# Mutating a minibinder against an Escherichia coli RHS repeat protein

The target was an RHS repeat domain-containing protein from Escherichia coli.

Target sequence: HTDSGEQYRLAWNLAARRLCVTDGLGRTRYHQWDAQNQVTAYRDEAGQVMTFRWSDEERLLLGITDAQGGRWRYVYDRQGHITETHDPMGRVSQTQWHPVWHEPETEVDAGGNSWRCEYDERGNLLAV

Starting minibinder sequence: MSSFEDELTKLFAALIRARAPLRRFKGDPGKAVFELVKFMSMVLRVANAPPEKRAEVLEEILKELDPSSPFYEAFKRLLEIAKEEEKEEEQ

Modelled complex:
Amino acid sequence: HTDSGEQYRLAWNLAARRLCVTDGLGRTRYHQWDAQNQVTAYRDEAGQVMTFRWSDEERLLLGITDAQGGRWRYVYDRQGHITETHDPMGRVSQTQWHPVWHEPETEVDAGGNSWRCEYDERGNLLAV
Amino acid sequence: MSSFEDELTKLFAALIRARAPLRRFKGDPGKAVFELVKFMSMVLRVANAPPEKRAEVLEEILKELDPSSPFYEAFKRLLEIAKEEEKEEEQ
Repeated sequence: HTDSGEQYRLAWNLAARRLCVTDGLGRTRYHQWDAQNQVTAYRDEAGQVMTFRWSDEERLLLGITDAQGGRWRYVYDRQGHITETHDPMGRVSQTQWHPVWHEPETEVDAGGNSWRCEYDERGNLLAV
Repeated sequence: MSSFEDELTKLFAALIRARAPLRRFKGDPGKAVFELVKFMSMVLRVANAPPEKRAEVLEEILKELDPSSPFYEAFKRLLEIAKEEEKEEEQ
């Protein structure tokens, strides 16, 4: 019960669309957003920056650039579910979604390993 | 110091700690980051709303959330406070 990271001070700069959060230890985190109130950049307490790229109209996260410049890309179906993840090495994992429960049904990782999820009539996971 | 602002600060704190779920969800960062960024965008909608619009924005957010969401009760508490503060201004 010392002043750890539980107490936070918020410093808003609405003109720049930026929020600086300071914890009880004086460490800062920064959040930047766009006109649609979607977060476009985040800087953590160590100064590491992630950036986020969004679709124009669907509020879909299209990509992440991590602090090392690694780029993650996401492909979506028409329902807004992620069907592919492309990691910074260009490796692709895939997800097929259950049409009724909107939960993952089949997943294939970048190494070709696959899993299948089975659901009962109520949507409960039976098997992977 | 407003009760609403205190609860909003607590929600930001919970959201900052929710960065920890990114460390728990090894593998696909898109699935984990998507939820975090979605909740951050919702908090930003509330934080950027003028006081007279807070209840309206919060009601919209609660319609968008799954009631099982870990942040549902926090947004609901914010709505209750916003409505209480509206009544104090009507006297």

All structures and binding outcomes described here were predicted by computation, and none was measured in an assay.

Mutant 1. Changing binder Arg19 to Lys and Leu44 to Lys was predicted to loosen binding relative to the starting design, the first incumbent. Arg19 in helix 1 had only grazed target Tyr42, while Leu44 in helix 2 had rested against target Trp12, Trp33 and Asn37. The mutant could not be placed reliably, but a charge probably suited that aromatic patch poorly.

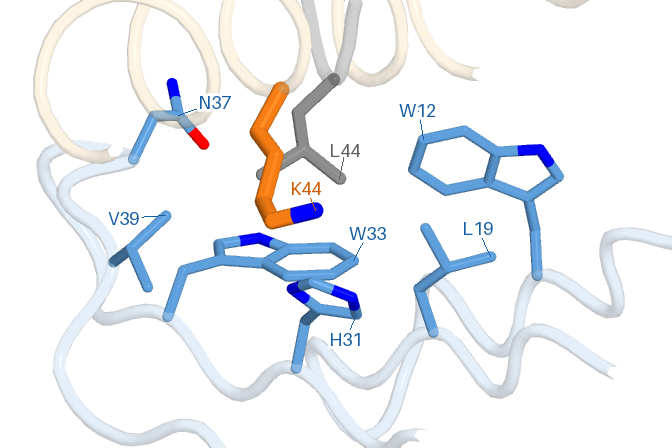
Binder Leu44 to Lys, with the old side chain in gray, the new one in orange and target residues, including Trp12, Trp33 and Asn37, in blue. Throughout, dashed lines are the polar contacts of just the one model drawn; the text follows the consensus of the predictions, so the two can differ.

Mutant 2. For Phe12 to Gln with Pro29 to Gln, the computed verdict was a less stable complex. Phe12 in helix 1 had nestled among target Leu10, Trp12 and Leu19, and Pro29 in helix 2 against target Trp72. No dependable binding mode emerged, though polar amides were plausibly poor substitutes at these nonpolar contacts.

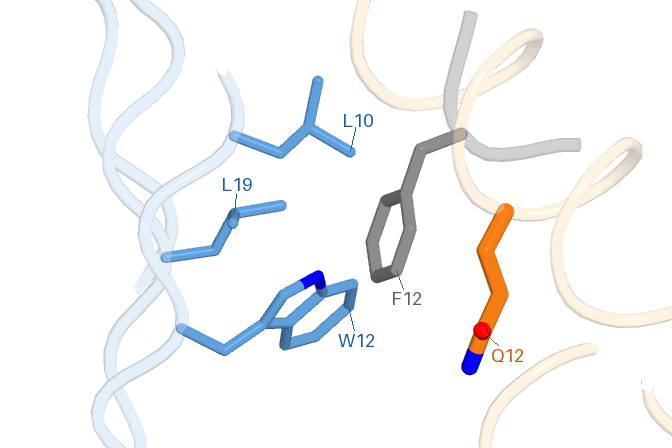
Binder Phe12 to Gln beside target Leu10, Trp12 and Leu19.

Mutant 3. In the presence of Arg45 to Asn and Ala47 to Trp, predicted binding appeared diminished. In helix 2, Arg45 had touched target Asn37 near the like charge of target Arg59, and Ala47 had just reached target Trp12. The mutant's placement was uncertain, so crowding by the bulky tryptophan remained only a guess.

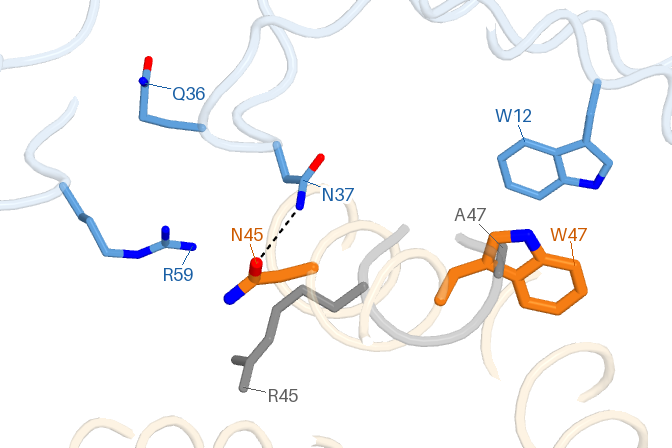
Binder Arg45 to Asn and Ala47 to Trp near target Trp12, Asn37 and Arg59.

Mutant 4. With Phe12 to Tyr and Val37 to Leu in place, predicted binding rose sharply, and both mutations were carried forward. Tyr12 kept target Leu10, traded target Trp12 and Leu19 for Val21 and His31, and hydrogen-bonded to that histidine. In helix 2, the longer Leu37 added target Val39 and Leu61 to valine's partners, Phe52 and Trp54. The added hydroxyl and the fuller hydrophobic packing may each have helped, but their effects were not separated.

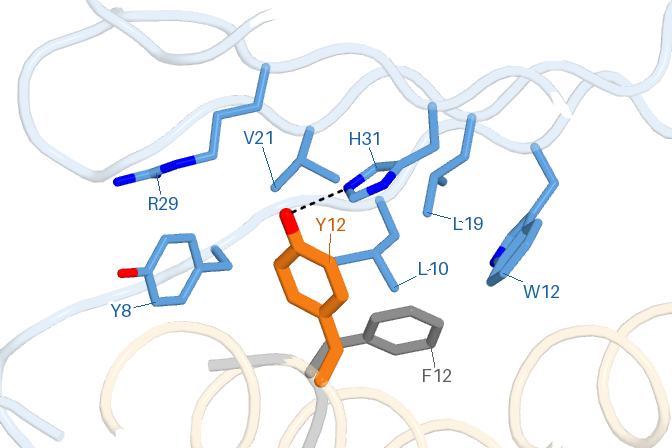
Binder Phe12 to Tyr among target Leu10, Trp12, Leu19, Val21 and His31.

Mutant 5. The mutant carrying Ala13 to Tyr and Ile16 to Thr was expected to bind less tightly than the incumbent. Both helix 1 positions kept their partners, target Tyr8 for residue 13 and target Arg29 for residue 16, so the contacts did not explain the decline.

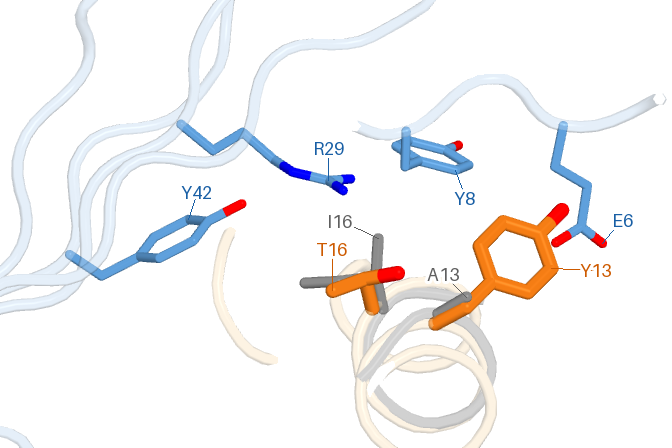
Binder Ala13 to Tyr and Ile16 to Thr near target Tyr8 and Arg29.

Mutant 6. Asp28 to His with Leu37 to Ile was computed to destabilize binding. In the binder's loop, Asp28 had lain against target Trp72 and hydrogen-bonded to target Tyr74, whereas His28 merely brushed the tryptophan. Ile37, which branches closer to the backbone than leucine, no longer reached target Leu61. Either loss could have contributed.

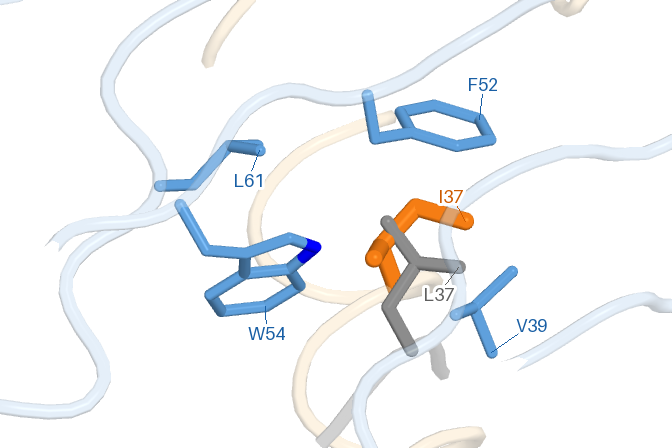
Binder Leu37 to Ile among target Val39, Phe52, Trp54 and Leu61.

Mutant 7. In the presence of Thr9 to Asn and Leu44 to Ile, modelled binding appeared greatly enhanced, and this mutant became the incumbent. Thr9 in helix 1 had hardly met target Tyr8 and Leu10, but Asn9 settled against that leucine and hydrogen-bonded to target Trp12. Ile44 retained target Trp12, Trp33 and Asn37, while binder Ser41 gained a hydrogen bond to the backbone of target Val39. The new amide offered a plausible explanation, although a better fit of isoleucine could not be excluded.

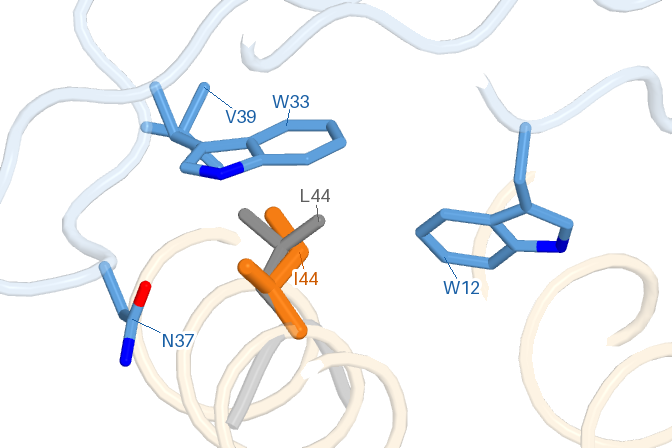
Binder Leu44 to Ile beside target Trp12, Trp33, Asn37 and Val39.

Mutant 8. With Ile16 to Phe, Arg23 to Gly, Pro29 to Tyr and Ile44 to Leu in place, predicted binding fell. Phe16 spread beyond target Tyr8 and Val21 to Arg29, His31 and Tyr42, and Leu44 kept the same neighbours. However, Gly23 gave up a salt bridge to target Glu45, and Tyr29 lost proline's contacts with target Ile64 and Trp72. Those losses, or a flexible glycine within helix 1, may have outweighed the wider reach of Phe16.

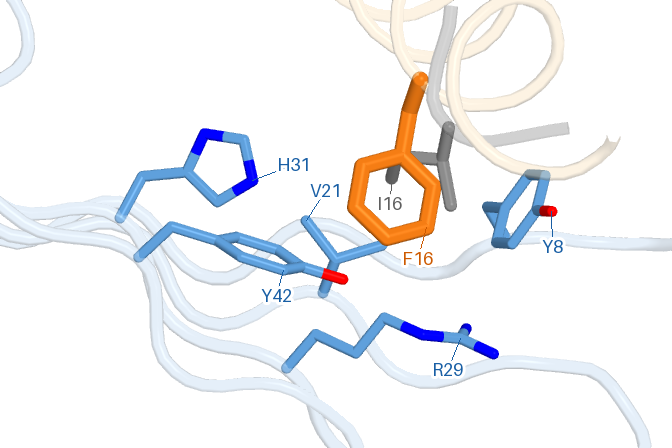
Binder Ile16 to Phe among target Tyr8, Val21, Arg29, His31 and Tyr42.

Mutant 9. The Ala13 to Leu and Lys31 to Glu mutant was predicted to hold the target less tightly than the incumbent. Leu13 reached target Leu10 as well as Tyr8, but binder Tyr12 and Ile16 lost their respective contacts with those residues, suggesting that extra bulk displaced its neighbours. Binder position 31 made no lasting contact with either charge.

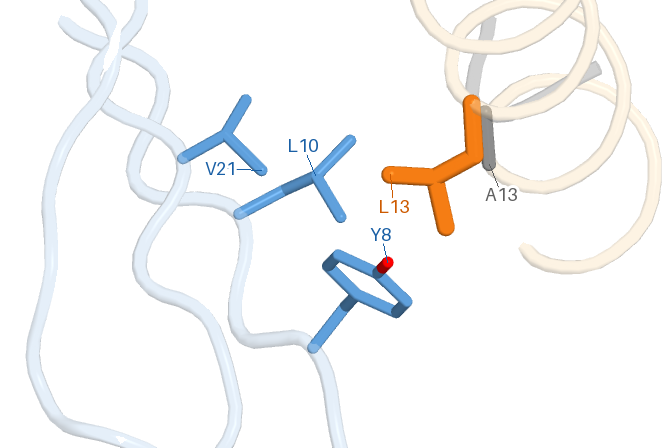
Binder Ala13 to Leu beside target Tyr8, Leu10 and Val21.

Mutant 10. For Tyr12 to Asp, Arg19 to Val, Pro29 to Tyr and Ser41 to Asp, the computed verdict was strongly destabilizing for binding. Tyr12 had filled a site lined by target Leu10, Trp12, Leu19 and His31, and Arg19 had skimmed target Tyr42. Pro29 had met target Ile64 and Trp72, and Ser41 target Gln38 and Val39. No reliable complex emerged, but replacing a well-packed ring with a short acid was one likely cost.

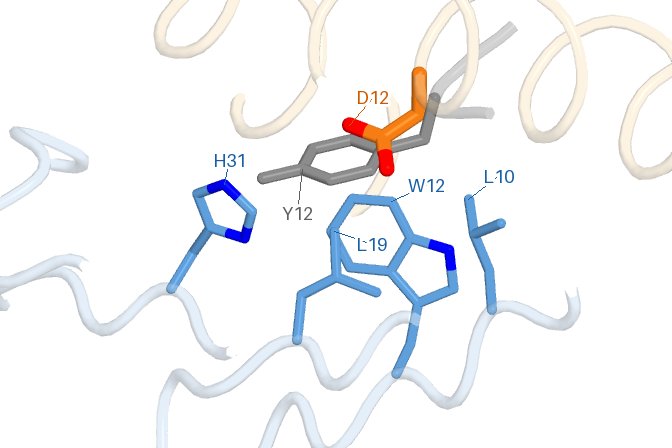
Binder Tyr12 to Asp among target Leu10, Trp12, Leu19 and His31.

Mutant 11. In the presence of Gly27 to Pro, Phe39 to His, Met40 to Gln and Asn48 to Met, predicted binding appeared enhanced, and all four were carried forward. Gln40 exchanged methionine's contact with target His31 for a hydrogen bond to target Tyr42. Met48 replaced a hydrogen bond to target Asn37 with packing across target Leu14, Trp33 and Asn37, plausibly extending the hydrophobic face of helix 2. Pro27 and His39 made no persistent target contact, and no single mutation could be credited.

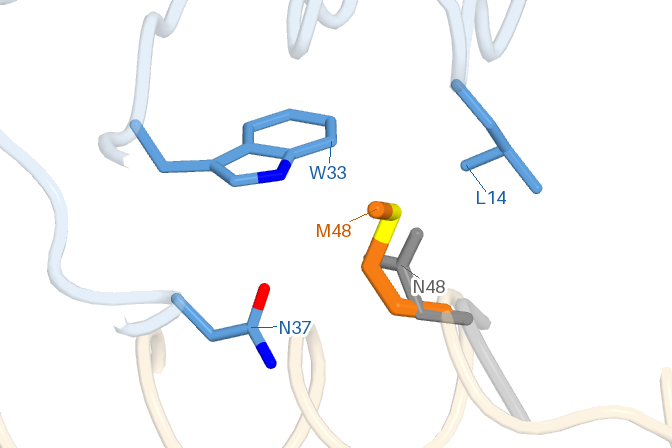
Binder Asn48 to Met beside target Leu14, Trp33 and Asn37.

Mutant 12. With Tyr12 to Phe, Arg19 to Tyr, Leu37 to Val and Ile44 to Val in place, predicted binding stayed about level, and the incumbent remained. Phe12 lacked the hydrogen bond to target His31, Val37 kept only target Phe52 and Trp54, and Val44 lost target Trp12. Tyr19, like arginine, lay against target Tyr42. New contacts, such as binder Val43 with target Trp12, may have compensated. Evidently the mutations from mutant 4 were dispensable in this setting.

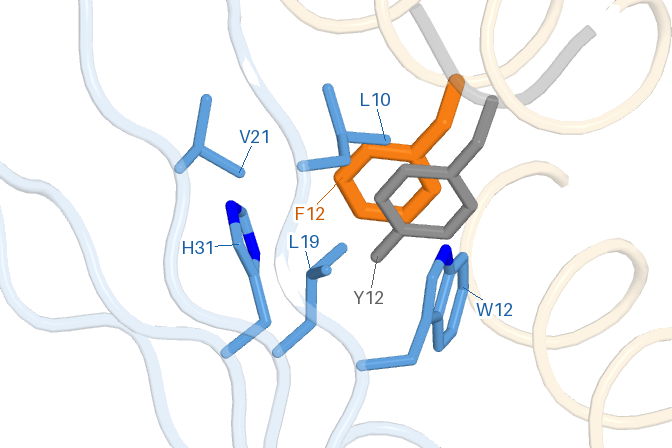
Binder Tyr12 to Phe among target Leu10, Trp12, Leu19 and His31.

Mutant 13. The Ala20 to Asp and Ser41 to Gly mutant was expected to bind about as well as the incumbent and was not adopted. Binder position 20 made no stable contact in either form. Gly41 lost serine's contact with target Gln38 and its hydrogen bond to the target Val39 backbone, and the salt bridge from binder Glu64 to target Arg59 also disappeared. These interactions therefore seemed to contribute little.

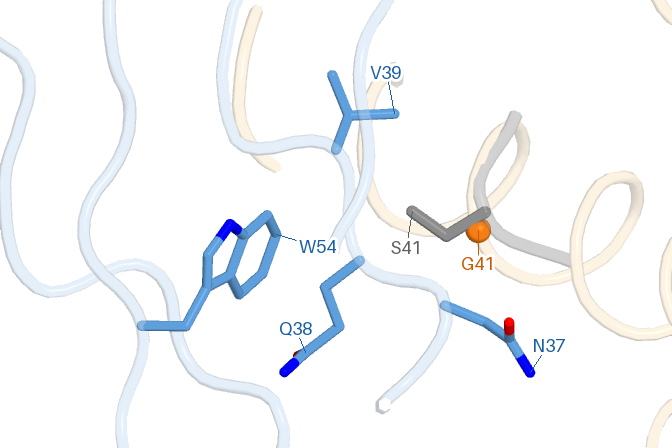
Binder Ser41 to Gly near target Asn37, Gln38 and Val39.

Mutant 14. Ser41 to Asp with Glu64 to Pro was computed to destabilize binding severely. Asp41 abandoned serine's contacts and took over the salt bridge to target Arg59 from binder position 64. Since mutant 13 had tolerated losing the original interactions, the damage more likely came from what was introduced: an acid close to the target backbone, a proline disrupting helix 3, or both.

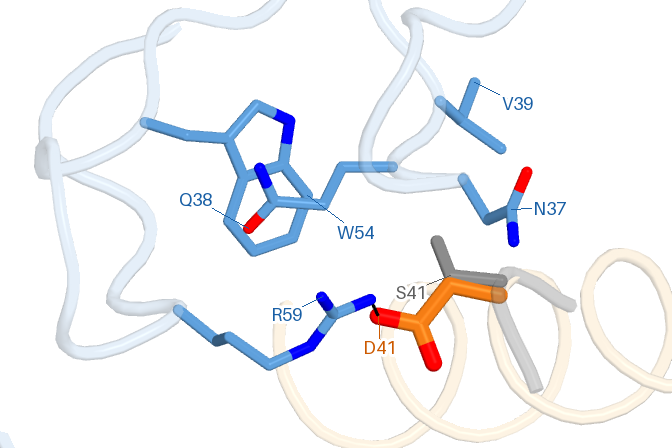
Binder Ser41 to Asp near target Gln38, Val39 and Arg59.

Mutant 15. In the presence of Arg17 to His, Phe34 to Met, Lys38 to Val and Gln40 to Ile, modelled binding appeared greatly diminished. Phe34 in helix 2 had spanned target Trp54, Leu60, Leu61 and Tyr76, of which Met34 kept only Leu61. His17 and Ile40 found other packing partners but forfeited hydrogen bonds to the target's Glu6 backbone and Tyr42, respectively. Position 38 stayed marginal. Losing both the broad ring and those bonds probably contributed.

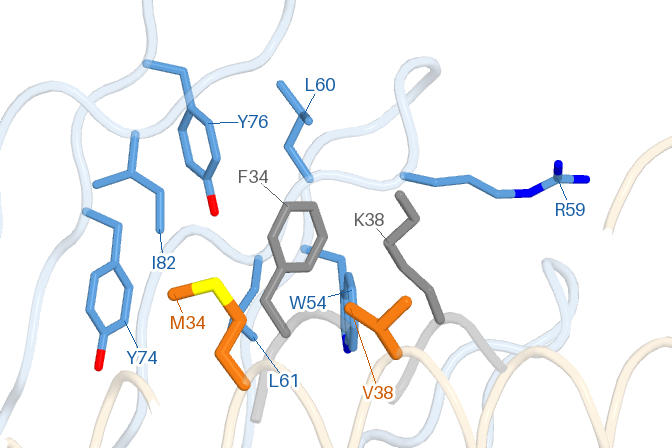
Binder Phe34 to Met and Lys38 to Val near target Trp54, Leu60, Leu61 and Tyr76.

Mutant 16. With Asp28 to Asn and Ser69 to Thr in place, predicted binding held roughly steady, leaving the incumbent unchanged. Neither new loop residue engaged the target. Asn28 removed a negative charge near target Glu107, but any relief may have been offset as binder Lys31 lost its hydrogen bond to target Thr95.

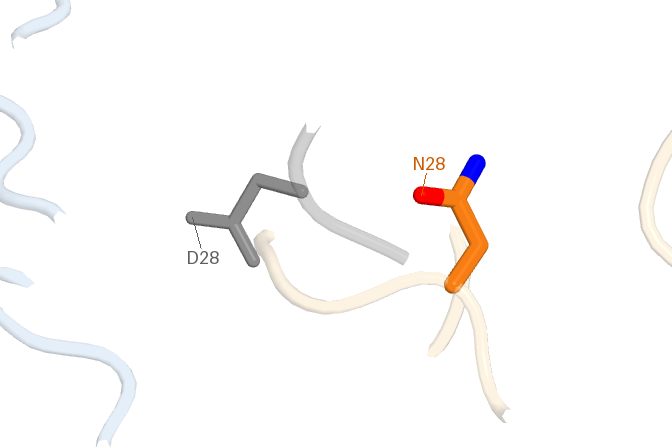
Binder Asp28 to Asn, with the old binder overlaid on the new pose and no target residue near enough to draw.

Mutant 17. The mutant combining Arg17 to Glu, Gly30 to Asp, Val33 to Ile and Leu37 to Phe was predicted to bind less tightly than the incumbent. Glu17 hydrogen-bonded to target Tyr8 instead of the Glu6 backbone, and Asp30 lost glycine's faint contacts. Ile33 left target Ile64, while Phe37 kept target Phe52, Trp54 and Leu61 but lost Val39 and Tyr42. The binder shifted on the target, perhaps because helix 2 had become too bulky to sit as before.

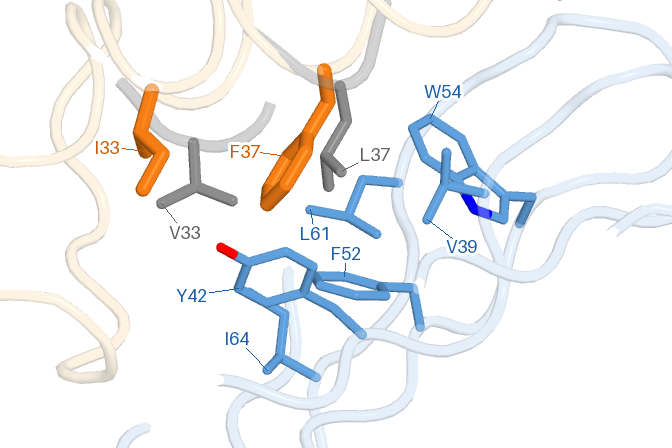
Binder Leu37 to Phe and Val33 to Ile among target Val39, Tyr42, Phe52, Trp54, Leu61 and Ile64.

The best design overall was mutant 11, which had a confidently modelled interface and was predicted to bind far better than the start. It carried Thr9 to Asn, Phe12 to Tyr, Gly27 to Pro, Val37 to Leu, Phe39 to His, Met40 to Gln, Leu44 to Ile and Asn48 to Met.

Final sequence: MSSFEDELNKLYAALIRARAPLRRFKPDPGKAVFELLKHQSMVIRVAMAPPEKRAEVLEEILKELDPSSPFYEAFKRLLEIAKEEEKEEEQ

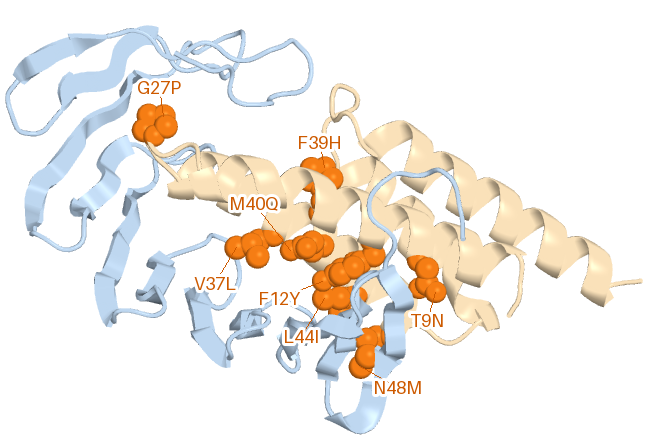
The final complex, with the target in pale blue, the binder in pale orange and side chains that differ from the start as orange spheres.

The predictions favored two helices laying hydrophobic side chains across the target's aromatic-rich strands. Binder helix 1 did best with an aromatic ring at position 12, against target Leu10, Leu19 and His31, followed by a small residue at 13 and isoleucine at 16. Helix 2 did best with phenylalanine at 34 and an aliphatic residue such as leucine at 37, both over target Trp54 and Leu61, and with nonpolar chains at 44 and 48 beside target Trp33. Around this core, the favored design placed hydrogen-bonding side chains at 9, 17 and 40, facing target Trp12, the Glu6 backbone and Tyr42, respectively.

The predictions disfavored mutants with a nonaromatic polar residue at binder position 12, extra bulk at 13, a replacement for Pro29, lysine at 44, aspartate at 41 or proline within helix 3. Because mutations always came in groups, these preferences were inferences from combinations. Added contacts at one position were a poor guide when other positions lost theirs.